Mutating a nanobody against a Fructobacillus DDE-type recombinase

The starting design is a 126-residue nanobody lying across the strands of its target, a DDE-type integrase/transposase/recombinase from Fructobacillus fructosus, or possibly one domain of it. All structures and changes in binding described here are computed, not measured.

Target sequence: MTKKYRKPVTEVLYAQGPNLIKQLDDQSGVWSADVTYIRVPSGQYMYFGTVYDPENRKVLAHKLSPIRDGRFVSDILVEALKRHQKPAYLHTDMGSEYTSSVFENLLATNHIRHSYS

Starting nanobody: EVQLQASGGGLVQAGGSLRLSCAASGRTLSNSIMAWFRQAPGKEREFVTAILWDGSGTSYTDSVKGRFTISRDNAKNTVYLEMNSLKPEDTAVYYCATFRLSFSSSGKVSPVEFYWGQGTQVTVSS

A model of the two together, with the target as the first chain:
């Protein structure tokens, strides 16, 4: 048996239809991206973005920025793609950075399906 | 327990260059983010740049991009800021800072242990 997906990935894949689950017959397939805010003592926020491979429990790329936009999250995905074989799916929340045209176009150009929470 | 010593500030004419250093003592920073912030007269402290523990993921605020370069030497527990093509609007007290990130088994990330260093004055005359 190939590596099992965690509950959130499975729930998203079921929401997209049962055929997608069968087509995910492994493991070459799902990355997650997320942004964490960091409040500095001056009251500003900094954003730490990651692209993560849950199957191998590895952070594939990361970046820190004072700005959270589509370019920021796209740059992180580009770095992950330079060093790792692309996934079939990238899982994110529905934040504006991940629904931006620059990010969606990057996924489409690389033939990566966008999976949403 | 972590002490950060920033140095290298001074007075310089517009177009000039300076190199700031920030040395850490108390423990190694090999798992930490190092960052520079600045505070101009009458303004709030603002992010300038940061570098992650492995040298990757460098960010710059837009007003310094292409002119400033952050680097780190983990063997010396030191971070540097090379400042070129300095402008009067770069005049500020520059602060170095460090913090760590905690990673959960699911890949969630939480910030921990934020420390500021002492500031160093940079003055750019026109």
């Amino acid at each position: 048996m190939t590596k099992k997906y965690r509950k959130p990935v499975t729930e998203v894949l079921y929401a997209q239809g049962p055929n997608l689950i069968k087509q995910l017959d492994d493991q070459s397939g799902v990355w997650s991206a997320d942004v964490t805010y960091i409040r500095v003592p001056s009251g500003q926020y900094m954003y730490f973005g990651t692209v993560y491979d849950p199957e191998n429990r590895k952070v594939l790329a990361h970046k820190l920025s004072p700005i959270r936009d589509g370019r920021f999250v796209s740059d992180i995905l580009v770095e992950a793609l330079k060093r790792h074989q692309k996934p079939a799916y990238l899982h994110t929340d529905m934040g504006s950075e991940y629904t931006s045209s620059v990010f969606e176009n990057l996924l489409a150009t690389n033939h990566i399906r966008h999976s949403y929470s | 327990e972590v002490q950060l010593q920033a140095s290298g500030g001074g007075l310089v004419q517009a177009g000039g260059s300076l190199r700031l250093s920030c040395a850490a003592s108390g423990r190694t920073l090999s798992n930490s983010i190092m960052a520079w912030f600045r505070q101009a007269p009458g303004k709030e402290r603002e992010f300038v740049t940061a570098i992650l523990w492995d040298g990757s993921g460098t960010s710059y605020t837009d007003s310094v991009k292409g002119r400033f370069t952050i680097s780190r030497d983990n063997a010396k527990n030191t971070v540097y800021l090379e400042m070129n093509s300095l402008k009067p609007e770069d005049t500020a007290v520059y602060y170095c800072a460090t913090f760590r990130l905690s990673f959960s088994s699911s890949g969630k990330v939480s910030p921990v242990e934020f420390y500021w260093g002492q500031g160093t004055q940079v003055t750019v005359s026109s």

Numbering runs sequentially along each chain, with no antibody scheme. The binder's CDR2 loop gathers around target H62. In CDR3, F99, L101 and P111 rest on target I38, while K108 forms a salt bridge with target D34. Framework residues F37, F47 and W116 cover target V40, P41, M46 and P66.

1. True or false: the I33V mutant is predicted to bind less tightly than the starting design. Result: False; it is predicted to bind more tightly and becomes the best design so far. Shortening this CDR1 side chain removes its contact with target L64. The binder shifts, bringing its L52 against target V59 and its S59 into a hydrogen bond with target H62. The benefit probably comes from this new seating.

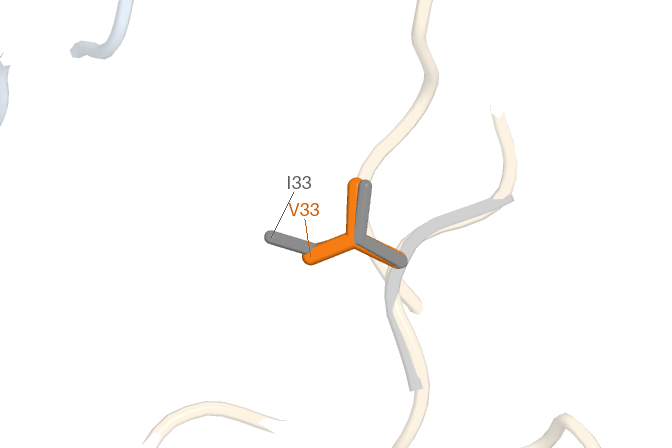
I33V, with the old binder laid onto the new pose, the old side chain gray and the new one orange; target residues, blue in other close-ups, are too distant to appear. The close-ups each come from a single predicted structure, whose polar contacts are dashed; the description keeps to bonds found in a majority of the models.

2. After F99Y, does the binder hold the target more or less avidly? Result: Less avidly, by prediction, so F99 stays. Either CDR3 ring lies against target I38 and F48, but framework R45 loses its hold on target V40, P41 and Q44, with binder F114 taking over at the first two. The added hydroxyl may suit this greasy patch poorly.

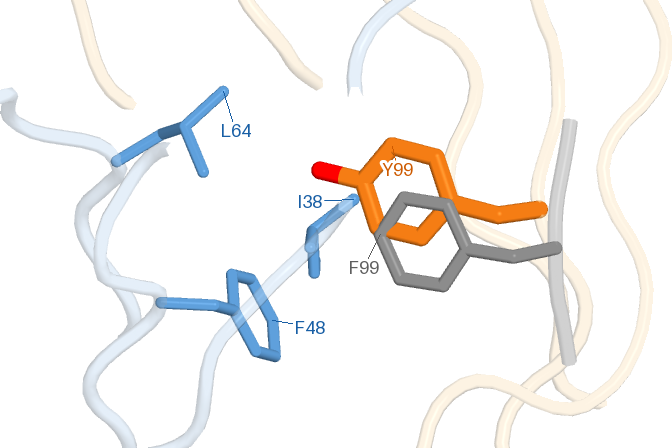
F99Y beside target I38, F48 and L64.

3. Is T58Y predicted to improve on the best design so far? Result: No, the two are roughly equal, and the mutation is not kept. This CDR2 position only grazes target H62 with either side chain, so the larger ring seems to add nothing useful.

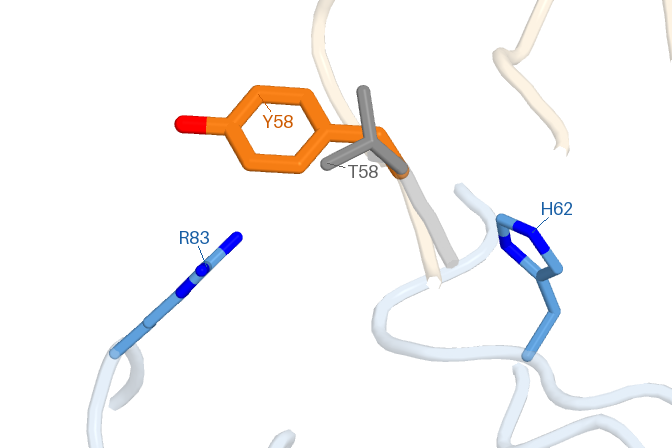
T58Y with target H62 and R83.

4. True or false: V109W weakens predicted binding relative to the best design so far. Result: True, by a wide margin. In CDR3, valine fits against target T50 and Y52 while its backbone hydrogen-bonds to target D34. Tryptophan gives up all of this and meets target V12 in a shifted pose, suggesting that it is too bulky for the original site.

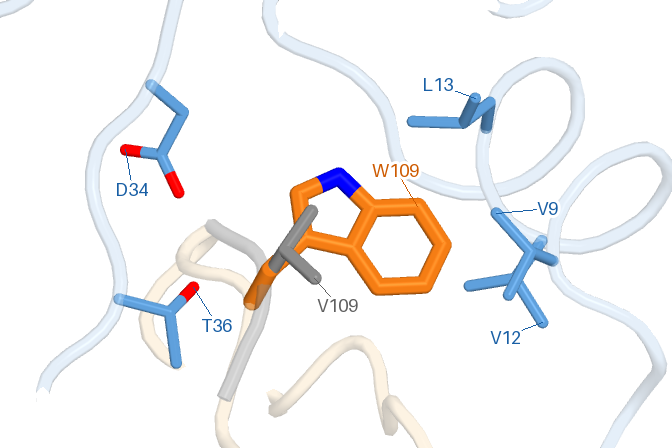
V109W, with the old binder laid onto the new pose, near target V12, D34 and T36.

5. With G57Y, F99L and S106N together, is binding stronger or weaker? Result: Much weaker, the prediction says. Y57 in CDR2 gains contact with target A61 and H62. In CDR3, L99 still meets target I38 and F48, and position 106 still only brushes target S32. The binder moves, however, and its R45 and K108 lose their packing. No single mutation can be blamed.

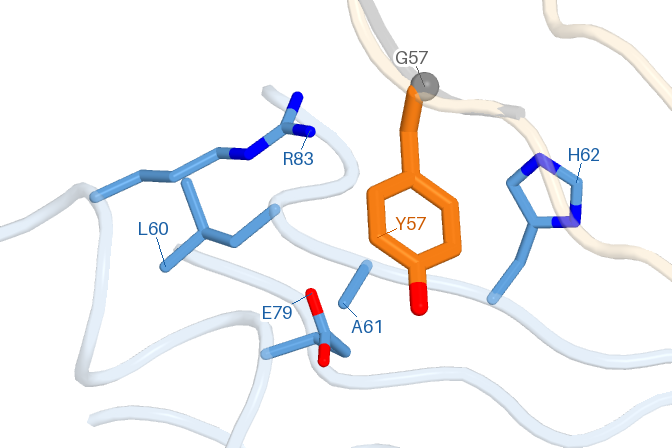
G57Y among target L60, A61, H62, E79 and R83.

6. Would F99H be expected to improve on the best design so far? Result: No, it is a step backward. Histidine keeps contact with target I38 and hydrogen-bonds to the backbone of target R39, but lets go of target F48. The polar bond apparently does not repay the lost hydrophobic packing.

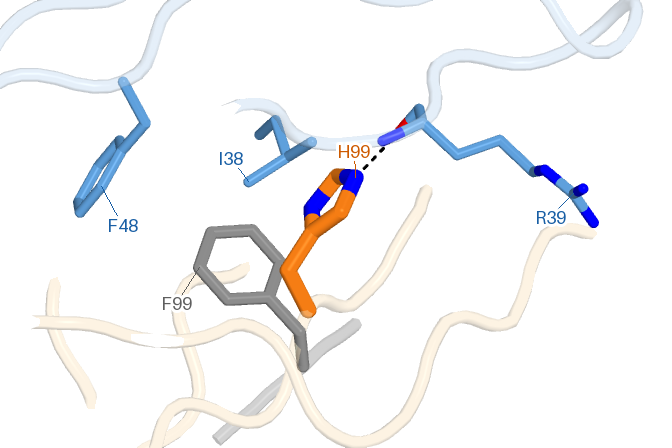
F99H with target I38, R39 and F48.

7. True or false: combining W53R, D54L and V109A loosens predicted binding. Result: True, and greatly. Beforehand, W53 and D54 in CDR2 only skim target V59 and K58, whereas binder V109 sits against target T50 and Y52. The mutant cannot be placed reliably on the target, so its contacts offer no explanation.

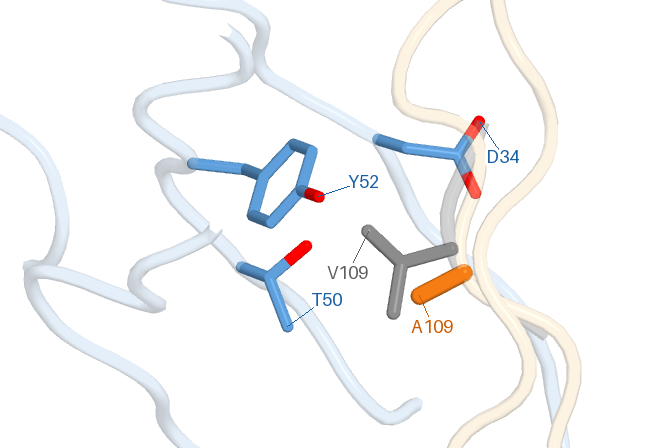
V109A with target D34, T50 and Y52.

8. Does S59R make the binder grip more or less firmly? Result: Less firmly, in the model. This CDR2 serine hydrogen-bonds to target H62. Arginine still touches that histidine but loses the bond and brings its positive charge close to target K63. Both the repulsion and the missing bond plausibly contribute.

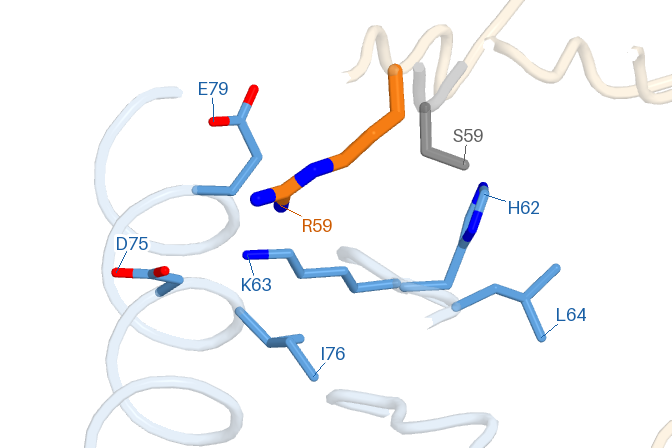
S59R near target H62, K63 and L64.

9. Is F99K a predicted advance on the best design so far? Result: No, it is a large step backward. A flexible, charged side chain replaces the ring lying on target I38 and F48, and no dependable pose emerges. Burying a charge there is probably costly, in keeping with the losses from tyrosine and histidine.

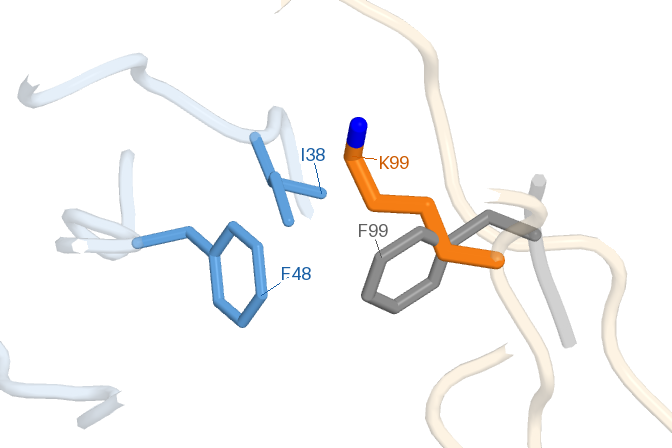
F99K with target I38 and F48.

10. True or false: the mutant carrying A50Y, S56T and G57T in CDR2 is modelled to bind less tightly. Result: True. Where alanine hardly reached the target, Y50 meets target F48, H62 and L64 and adds hydrogen bonds. T57 also rests on target H62, while T56 makes no lasting contact. Yet the pose shifts and binder S59 loses its hold on that histidine, which may outweigh the additions.

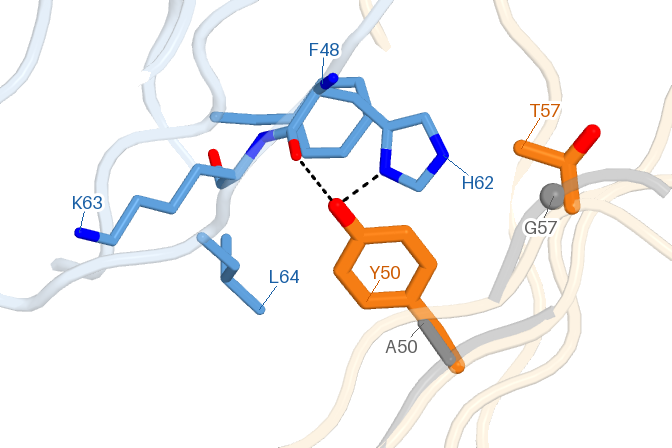
A50Y and G57T, with the old binder laid onto the new pose, beside target F48, H62, K63 and L64.

11. After G107S, V109N and P111M in CDR3, is binding more or less avid? Result: Less avid, as computed. Position 107 remains at the fringe of the interface. Binder V109 had rested on target T50 and Y52, and P111 on target T36 and F48, but neither replacement keeps a stable contact as the binder shifts. Losing these hydrophobic footholds is a likely cause, though their effects cannot be separated.

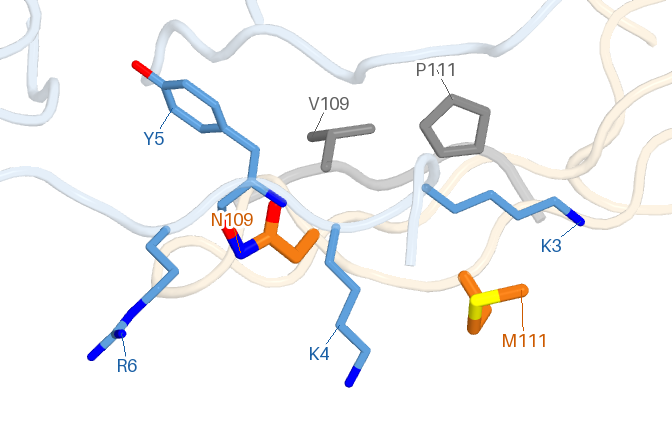
V109N and P111M, with the old binder laid onto the new pose, near target K3, K4, Y5 and R6.

12. Are G57A, F99H and F103Y together predicted to be an improvement? Result: No, they are far worse. In the best design so far, G57 brushes target H62, F99 covers target I38 and F48, and F103 in CDR3 lies on target Y52 and V59. The mutant has no trustworthy pose for comparison. F99H is unfavorable alone, and the larger loss suggests that its companions add to the harm.

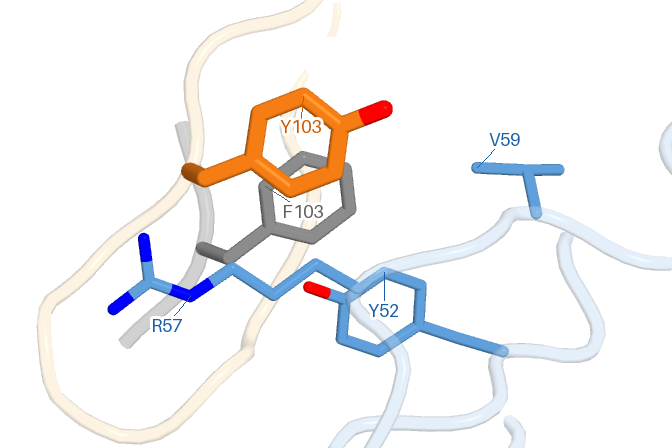
F103Y with target Y52, R57 and V59.

13. True or false: G57E lowers predicted affinity. Result: True, sharply. Glycine scarcely touches target H62, while glutamate forms a salt bridge with target R83. The pose changes, however, and binder K108 no longer rests on target D34. The new charge pair may come at the price of a poorer overall fit.

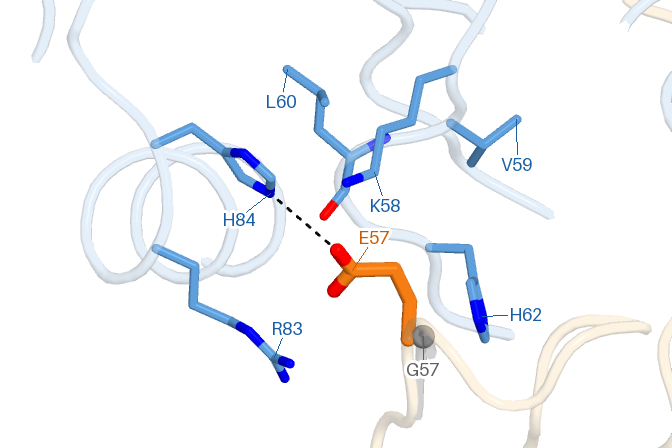
G57E, with the old binder laid onto the new pose, near target K58, H62 and R83.

14. Does L101V leave binding tighter or looser? Result: Looser, according to the prediction. Both CDR3 side chains touch target F48, but with valine the binder shifts, its R45 leaving target V40 and P41 and its K108 losing its packing on target D34. Leucine's extra reach may let it meet the ring without disturbing the rest.

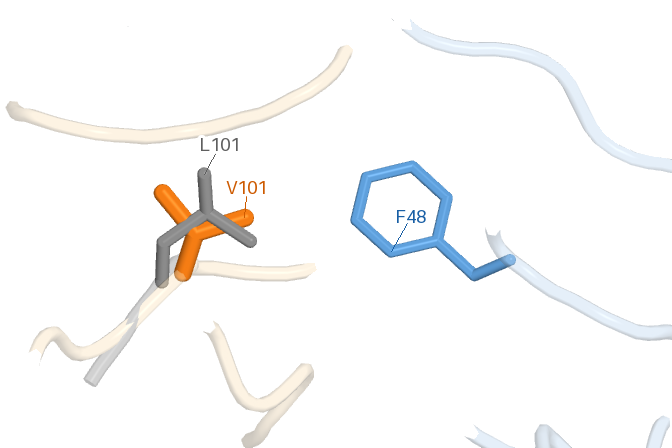
L101V, with the old binder laid onto the new pose, beside target F48.

15. Should F99Y, L101Y and V109I be expected to beat the best design so far? Result: No, they fall behind it. The larger CDR3 residues do reach further: Y99 adds target L64, Y101 adds target V59, and I109 trades target Y52 for packing on target D34, T36 and F48. But binder R45 loses target V40 and Q44, as it does with F99Y alone. A broader footprint need not be a better one.

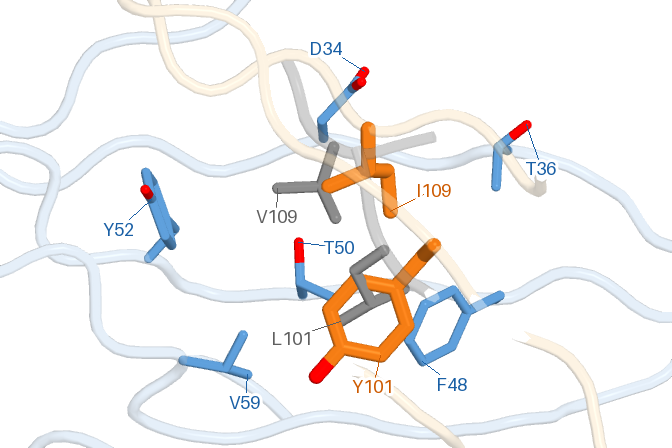
V109I and L101Y among target D34, T36, F48, T50, Y52 and V59.

16. True or false: the F114M mutant is predicted to bind less tightly. Result: False; predicted binding is tighter, and F114M joins I33V in the best design so far. Like phenylalanine, this CDR3 methionine rests on target I38. Binder V33 now reaches target F48, while binder V109 leaves target Y52. A flexible side chain may settle more easily here, but the contacts do not clearly explain the gain.

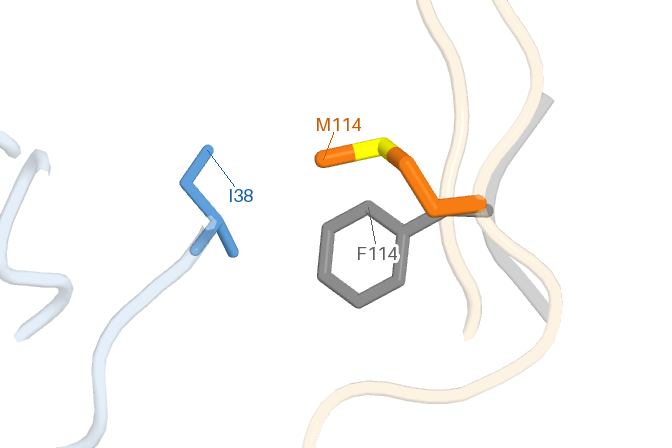
F114M beside target I38.

17. After G57S, S104T and G107R, does the binder hold on more or less avidly? Result: More avidly, by prediction, and all three are kept. Where glycine only brushed target H62, S57 hydrogen-bonds to both its backbone and its side chain. In CDR3, R107 extends from a formerly marginal position to lie on target I21 and H91, while position 104 still has no lasting contact. Binder V109 loses its bond to target D34 but gains target Y52 and V59. S57 and R107 look the likeliest contributors, though neither is tested alone.

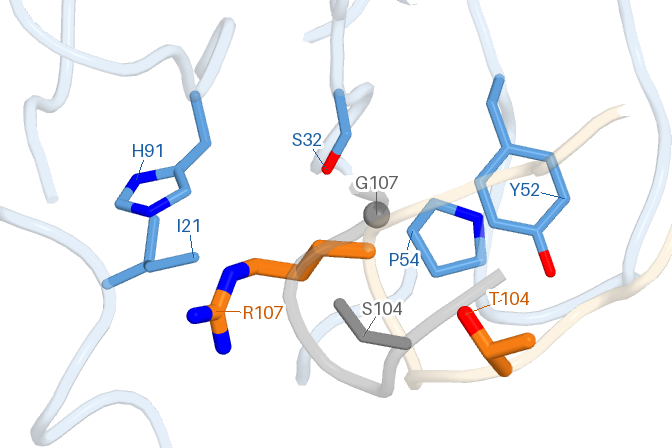
G107R and S104T with target I21, S32, Y52, P54 and H91.

The best design overall carries I33V, G57S, S104T, G107R and F114M. It is predicted to bind far better than the starting design, and its interface is modelled with confidence.

Final nanobody: EVQLQASGGGLVQAGGSLRLSCAASGRTLSNSVMAWFRQAPGKEREFVTAILWDGSSTSYTDSVKGRFTISRDNAKNTVYLEMNSLKPEDTAVYYCATFRLSFTSSRKVSPVEMYWGQGTQVTVSS

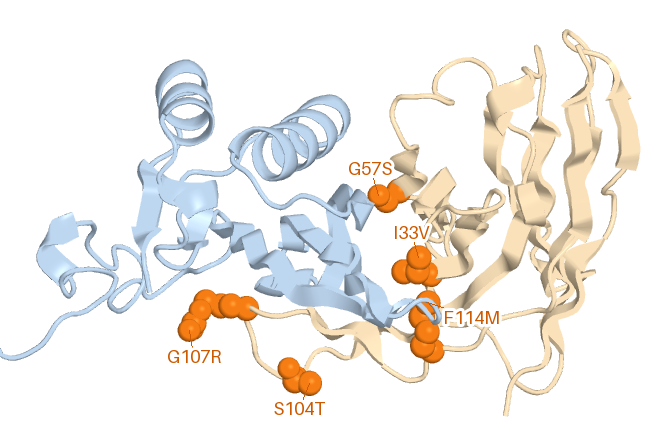
The final complex, with the target pale blue, the binder pale orange and the side chains that differ from the start as orange spheres.

What does this target want from a binder? The predictions favor hydrophobic cover over target I38 and F48, supplied by binder F99, L101, P111 and M114, with F103 and a compact V109 against target Y52. At target H62 they favor small hydrogen-bonding side chains, as in binder S57 and S59. Valine is preferred to isoleucine at binder position 33, and the long R107 reaches target I21 and H91 in the best combination. Framework R45 on target V40 and P41 also seems worth preserving, since many poorer mutants disturb it.

On the binder, the predictions argue against polar or charged residues at 99, tryptophan at 109, shortening 101 to valine, glutamate at 57, and arginine at 59 beside target K63. They tend to reward new contacts only when the rest of the interface stays well seated.